Biochemist: The target is a GRAM domain-containing protein from Bacillaceae, possibly just one domain of it. Where is the site?

Structural biologist: It spans mostly strands and loops, with many basic side chains and a hydrophobic stretch. All structures and binding outcomes here come from calculation, and none has been measured.

Biochemist: The target sequence is MELKQEEFLHGEYVILERRANLLINPKDYGLGRMKYNLQRKEAVGGKMYVTNYRLLFKPHLINRVKGLHSILLHNIQNARDSSFLFMRKMEVTANNLSYEFVVGKREELMRTIETAKRNITPQQKIELERQMHERTGGLDKFDTMDKAIKIFFNLI

The starting 64-residue minibinder is DAEEERFYRGFARIFDSPADALRFVEDILRDTLEFNDDDDDDDEEIIRDLRIAVRILRRAVRSQ

In silico complex, binder last:
Amino acid sequence: MELKQEEFLHGEYVILERRANLLINPKDYGLGRMKYNLQRKEAVGGKMYVTNYRLLFKPHLINRVKGLHSILLHNIQNARDSSFLFMRKMEVTANNLSYEFVVGKREELMRTIETAKRNITPQQKIELERQMHERTGGLDKFDTMDKAIKIFFNLI
Amino acid sequence: DAEEERFYRGFARIFDSPADALRFVEDILRDTLEFNDDDDDDDEEIIRDLRIAVRILRRAVRSQ
Repeated sequence: MELKQEEFLHGEYVILERRANLLINPKDYGLGRMKYNLQRKEAVGGKMYVTNYRLLFKPHLINRVKGLHSILLHNIQNARDSSFLFMRKMEVTANNLSYEFVVGKREELMRTIETAKRNITPQQKIELERQMHERTGGLDKFDTMDKAIKIFFNLI
Repeated sequence: DAEEERFYRGFARIFDSPADALRFVEDILRDTLEFNDDDDDDDEEIIRDLRIAVRILRRAVRSQ
């Protein structure tokens, strides 16, 4: 599934795309699962995009998790290869939350993310935050943890 | 064999049972095969590793 024109921020373009699986805890998405296994995860298939401004994940239409998942690059604290046994994984830490993706060519991904992140000026950070706030309807009223989940999950 | 033991020990930390692990891996493999970007080398490595994992996990499920 491709990104639609209206899903782009002003001046945004795709640098890299990859098929990936986002690993989620169903509890974080309000799916009502009891704490039966705290570390149980589900894998959501979709497309990952690195743009000049964002790390995006768009689930395939057949997945029960919907929407465009978005992280502003300047909010990424760390991206690292977190592969474990056969699982080729990348962990992205943003806003003190951890996101894991099953994805290939993680060195290229991490370098691309870091390079694009460095190119974002302080003035651009302000404008990008303004655009995201406008699109999300000002989610800054929510609690910090709930806000971070909604920003990642609901941003366009 | 030592590779299988290391694999199984690592997985026991994540999943309740070999059957749960198998379902998780099979879901990723199915998605990868269905939405593969042609002959992208990234997907080939993931597919190869996932097929090996499925084979090991199926053996573990049969042994239960």

What does D42->E do in the binder's third helix?

Structural biologist: It is predicted to be neutral. Glutamate keeps the charge and adds reach, but neither design docks reliably, so contacts cannot be compared. The starting design remains our template, the best so far.

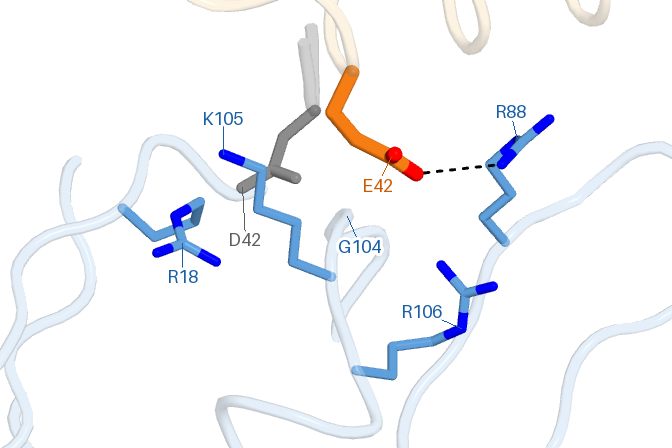
D42->E near target R18, K105 and R106, with the old side chain gray, the new one orange and target residues blue. In every panel, a dashed line is a polar contact in that particular model; the text follows the consensus of the predictions, so the two can differ.

Biochemist: And D31->Q, in the second helix?

Structural biologist: The calculation shows no preference. An amide replaces the acid, and the binder's placement stays uncertain.

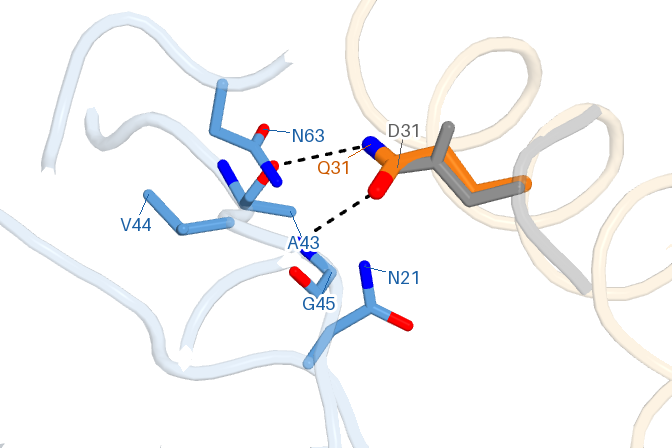
D31->Q near target N21, A43 and N63.

Biochemist: What about T32->Q/F35->Q, in that helix and the following loop?

Structural biologist: This mutant underperforms in silico. Both positions become flexible amides, but without a trustworthy pose I cannot say which matters.

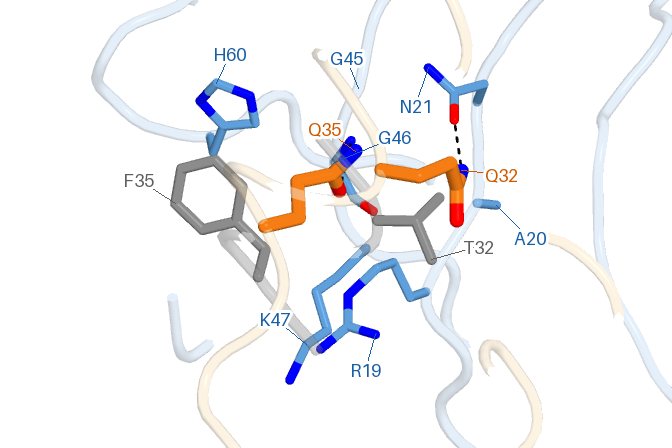
T32->Q/F35->Q near target R19, N21 and H60.

Biochemist: How does D37->G fare in the same loop?

Structural biologist: It is predicted to be beneficial and becomes the template. The binder now adopts a defined pose, although G37 makes no persistent target contact. Glycine may help this acidic loop turn, or relieve its crowding of negative charge.

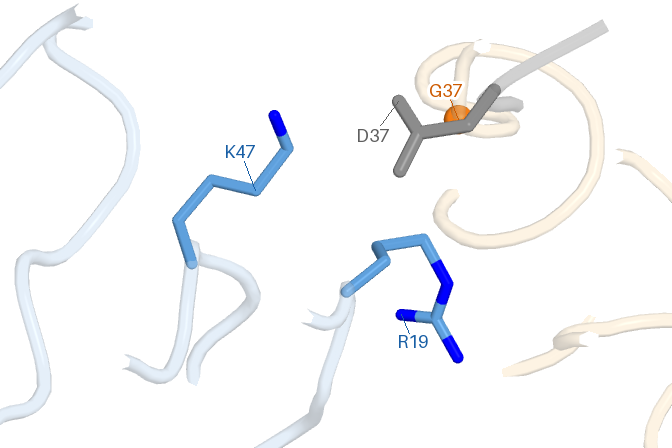
D37->G near target R19 and K47.

Biochemist: What happens with F11->M/F35->H, in the first helix and that loop?

Structural biologist: The modelled interface improves greatly, and both edits are carried forward. F11 only grazes target F84, whereas flexible M11 settles against target F84 and M87. F35 rests on target H60 and I62; H35 gives up I62 but adds a hydrogen bond to H60, which phenylalanine cannot make. Binder R6 also reaches target L85, while binder E45 leaves target R88. Both edits look plausible, and their contributions cannot be separated.

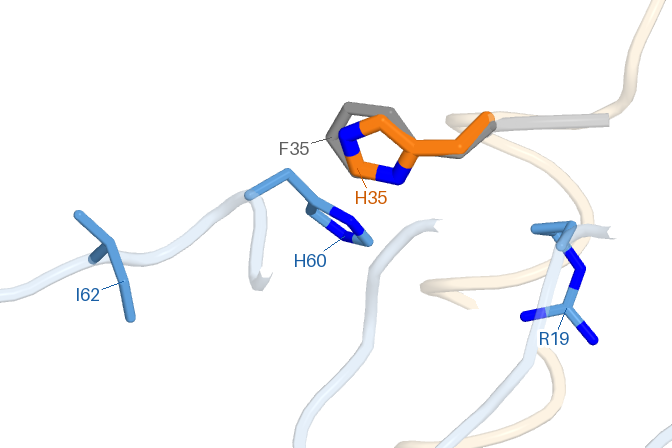
F35->H beside target R19, H60 and I62.

Biochemist: And F7->L, in the first helix?

Structural biologist: It is strongly disfavored by the calculation. F7 lies across the target's hydrophobic F84, L85, F86 and M87, while leucine reaches only F86. Despite gains elsewhere, binder E3, M11 and F15 lose target L85, M87 and K41, respectively. That wider rearrangement may matter more than the ring itself.

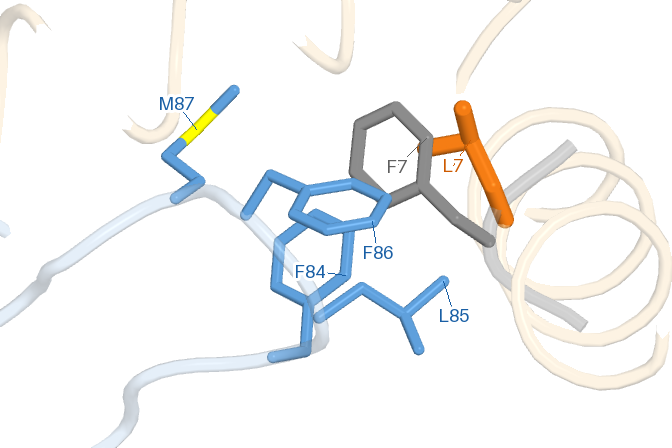
F7->L beside target F84, L85, F86 and M87.

Biochemist: What of T32->W/L50->W, in the second and third helices?

Structural biologist: The mutant is expected to be a much weaker binder, with no dependable pose. In the template, T32 touches and hydrogen-bonds to target R19, and L50 brushes target F86 and M87. Tryptophan may be too bulky at either position.

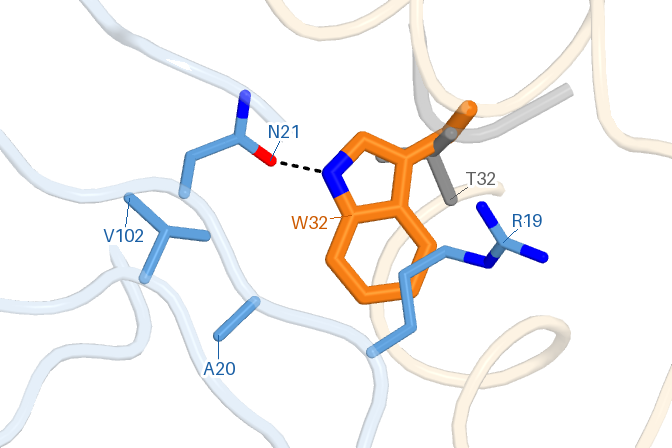
T32->W near target R19, A20, N21 and V102.

Biochemist: How about H35->D in the loop?

Structural biologist: It is predicted to be deleterious. Aspartate keeps the hydrogen bond to target H60 and adds a salt bridge to target R19. However, binder D31 and D43 lose their bridges to R19, and D31 its hydrogen bond to H60. The new acid seems to compete for an arginine that already has partners.

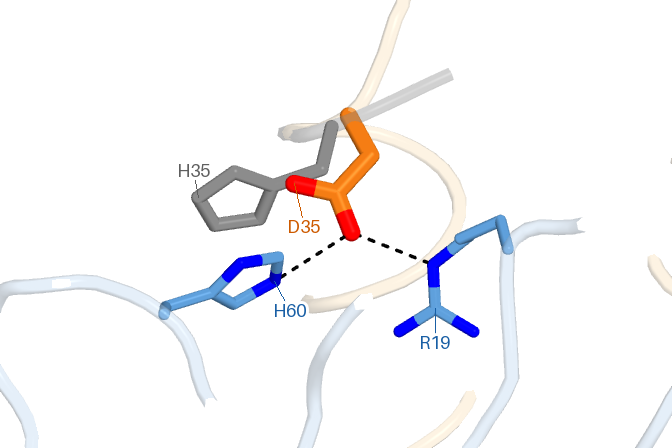
H35->D beside target R19 and H60.

Biochemist: What does I14->G do at the end of the first helix?

Structural biologist: It outperforms the template in silico and replaces it. Glycine gives up isoleucine's packing against target K41 but keeps the backbone hydrogen bond to it, and binder V25 gains contact with target M87. Perhaps glycine suits the turn out of the helix, letting the binder seat better.

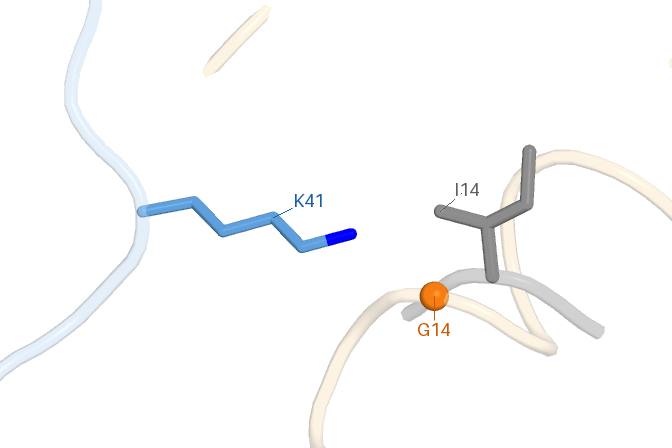
I14->G beside target K41.

Biochemist: And D38->P, in the acidic loop?

Structural biologist: The modelled interface deteriorates. Neither residue engages the target consistently, yet binder G14 and R23 lose their hydrogen bonds to target K41, and R23 leaves target R40. Proline's rigidity may shift the helices, though local contacts offer no explanation.

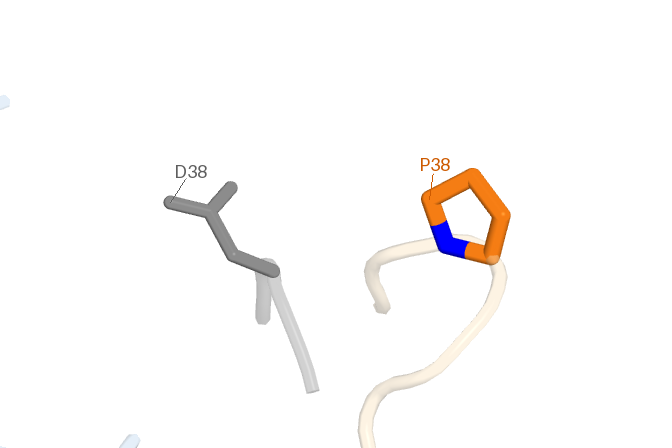
D38->P with the old binder laid onto the new pose and no target residue close enough to draw.

Biochemist: What about H35->D/L50->F, in that loop and the third helix?

Structural biologist: The pair is predicted to be highly deleterious. The binder no longer docks convincingly, leaving H35's hydrogen bond to target H60 and L50's light touch on target F86 and M87 without clear counterparts. H35->D alone costs less on the earlier template, so bulk at position 50 may add to the damage.

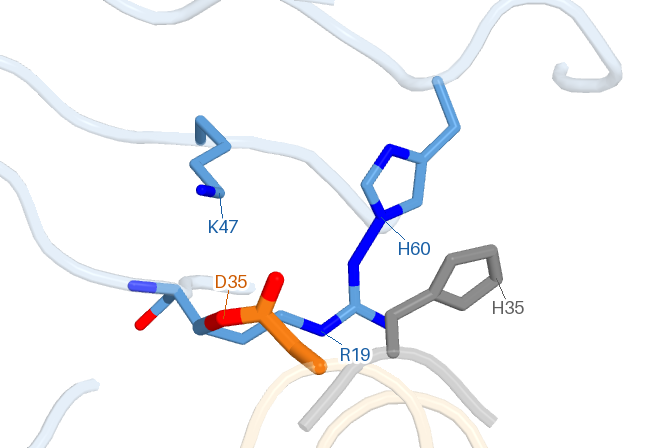
H35->D near target R19, K47 and H60.

Biochemist: How does I46->M fare in the third helix?

Structural biologist: The calculation disfavors it. I46 nestles against target R88, V102, V103 and G104, whereas methionine retains only R88 and V103. Binder G14 and R23 also lose their hold on target R40 and K41. A compact, branched side chain probably fits this surface better.

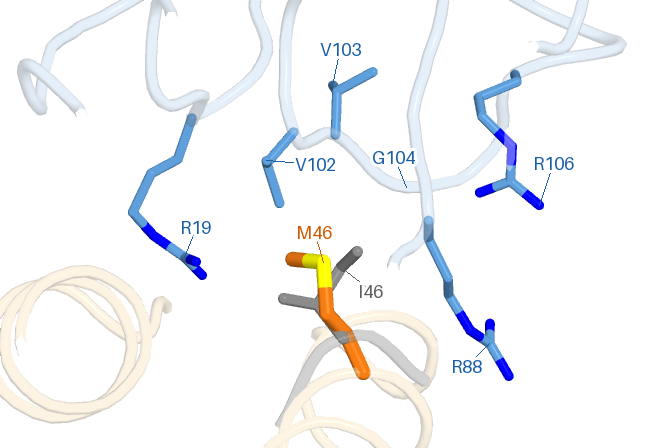
I46->M beside target R88, V102, V103 and G104.

Biochemist: And F7->Q/I28->L, in the first and second helices?

Structural biologist: Together they are predicted to be neutral, so the template stays. Q7 keeps only target F86, but binder M11 moves from target M87 onto L85 and F86. L28 retains isoleucine's contacts with target A43 and V102 and adds N21 and M87, while binder F24 leaves target L23. Gains and losses seem to balance.

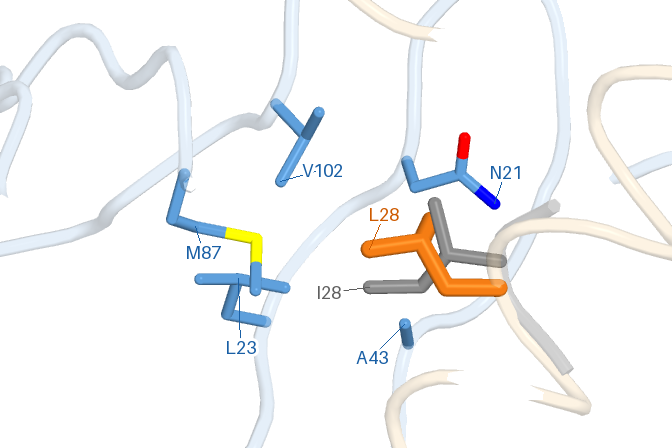
I28->L beside target N21, A43, M87 and V102.

Biochemist: What does D42->E do on the current template?

Structural biologist: The modelled interface is about as good as before. D42 forms salt bridges with target R18 and K105; glutamate touches both but bridges only R18, and binder E45 loses its bridge to target R106. Either acid appears acceptable in this basic patch, and we keep aspartate.

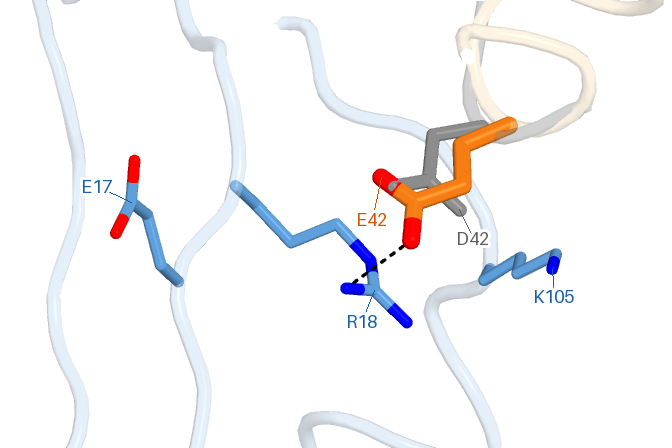
D42->E beside target E17, R18 and K105.

Biochemist: What about H35->L in the loop?

Structural biologist: It underperforms badly in silico, and the pose becomes unreliable. Leucine cannot reproduce histidine's hydrogen bond to target H60. Since aspartate keeps that bond and still falls short, the position seems to suit a polar partner without negative charge.

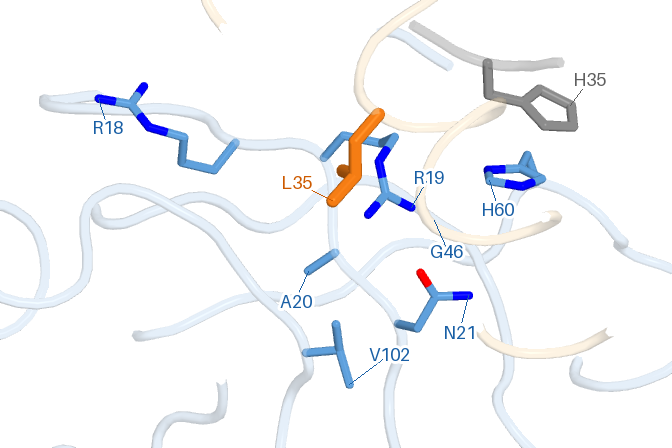
H35->L laid onto the earlier design's pose, near target R19, N21 and H60.

Biochemist: And F7->Q alone, in the first helix?

Structural biologist: It performs about equally in silico and is not adopted. Glutamine again touches only target F86, with binder M11 shifting onto target L85 and F86 and binder I28 reaching target M87. Leucine at position 7 also keeps only F86, yet does far worse on an earlier template. The ring thus looks dispensable when M11 compensates, though that is an inference.

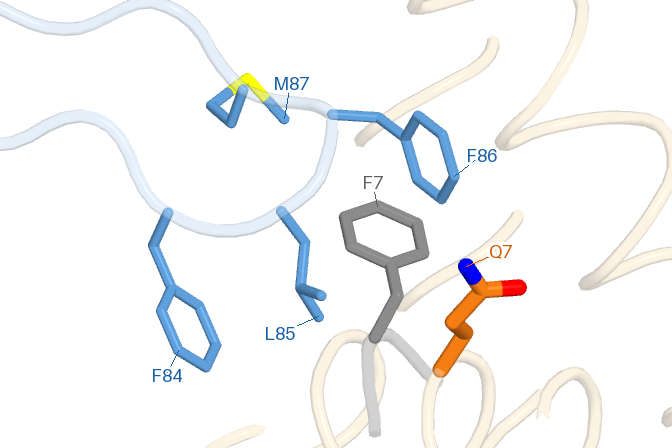
F7->Q beside target F84, L85, F86 and M87.

Biochemist: How about F15->I, just after that helix?

Structural biologist: The modelled interface deteriorates sharply. F15 lies against target K41, which isoleucine hardly reaches. Binder G14 loses its hydrogen bond to K41, and binder F7 leaves target M87. New contacts, including binder R13 bridging to target D28, do not compensate. A broad ring probably supports the lysine's long side chain better.

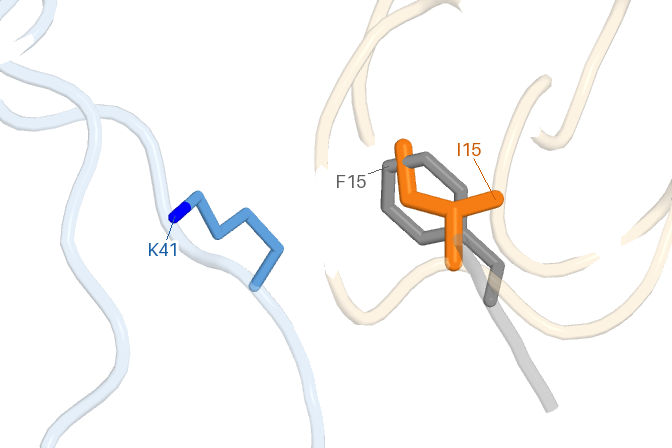
F15->I beside target K41.

Biochemist: And D42->E/I52->R, both in the third helix?

Structural biologist: This mutant is expected to bind far more weakly. E42 keeps the bridges to target R18 and K105 but approaches the like-charged target E108. R52 still touches target F86, as I52 does, while binder F7 loses target F84 and M87. Because D42->E alone is neutral in the calculation, I suspect the arginine, a charge beside a hydrophobic patch, though it is never tested alone.

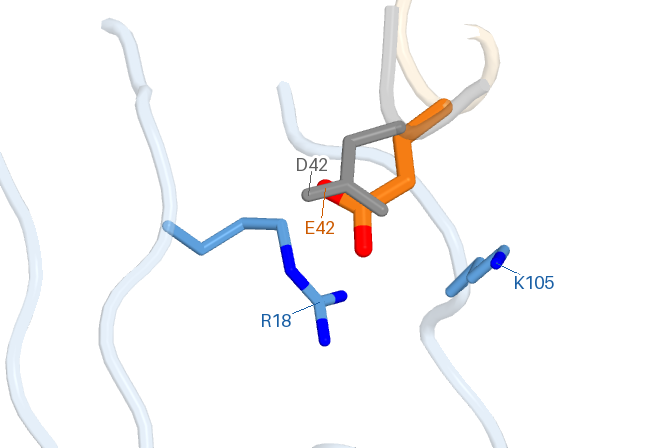
D42->E beside target R18 and K105.

Biochemist: Which design is best overall?

Structural biologist: The one carrying F11->M/I14->G/F35->H/D37->G. It far outperforms the start in silico, with a confidently predicted interface.

Its sequence is DAEEERFYRGMARGFDSPADALRFVEDILRDTLEHNGDDDDDDEEIIRDLRIAVRILRRAVRSQ

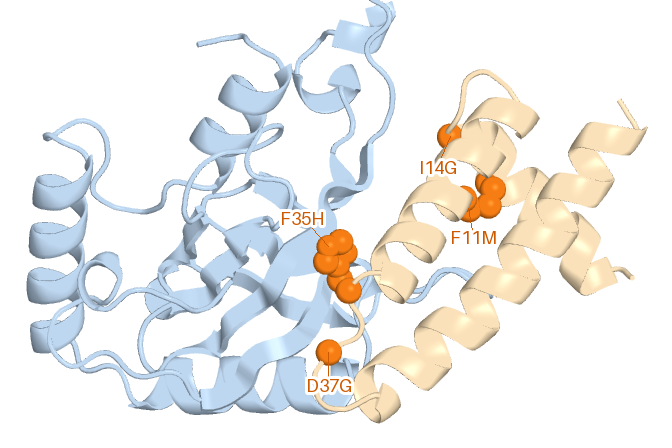
The final complex, with the target pale blue, the binder pale orange and side chains that differ from the start as orange spheres.

Biochemist: So what does this target want from a binder?

Structural biologist: The predictions favor hydrophobic cover over target F84 to M87, supplied by binder F7, M11, V25, I52 and I56, although position 7 tolerates glutamine. Binder F24 and I28 cover target A43, and branched I46 fits against target V102 to G104. Target K41 is best met by a ring at binder position 15 and a backbone hydrogen bond from G14, and target H60 by histidine at 35.

Acids face the basic residues: binder D31 and D43 pair with target R19, D42 with R18 and K105, E45 with R88 and R106, and D49 with R88. Binder T32 adds a hydrogen bond to R19, and glycine is favored at 37.

The calculations argue against leucine at 7 or 35, an acid at 35, isoleucine at 15, proline at 38 and methionine at 46. Bulky aromatics at 32 or 50 and arginine at 52 also look risky, though that evidence comes only from paired edits.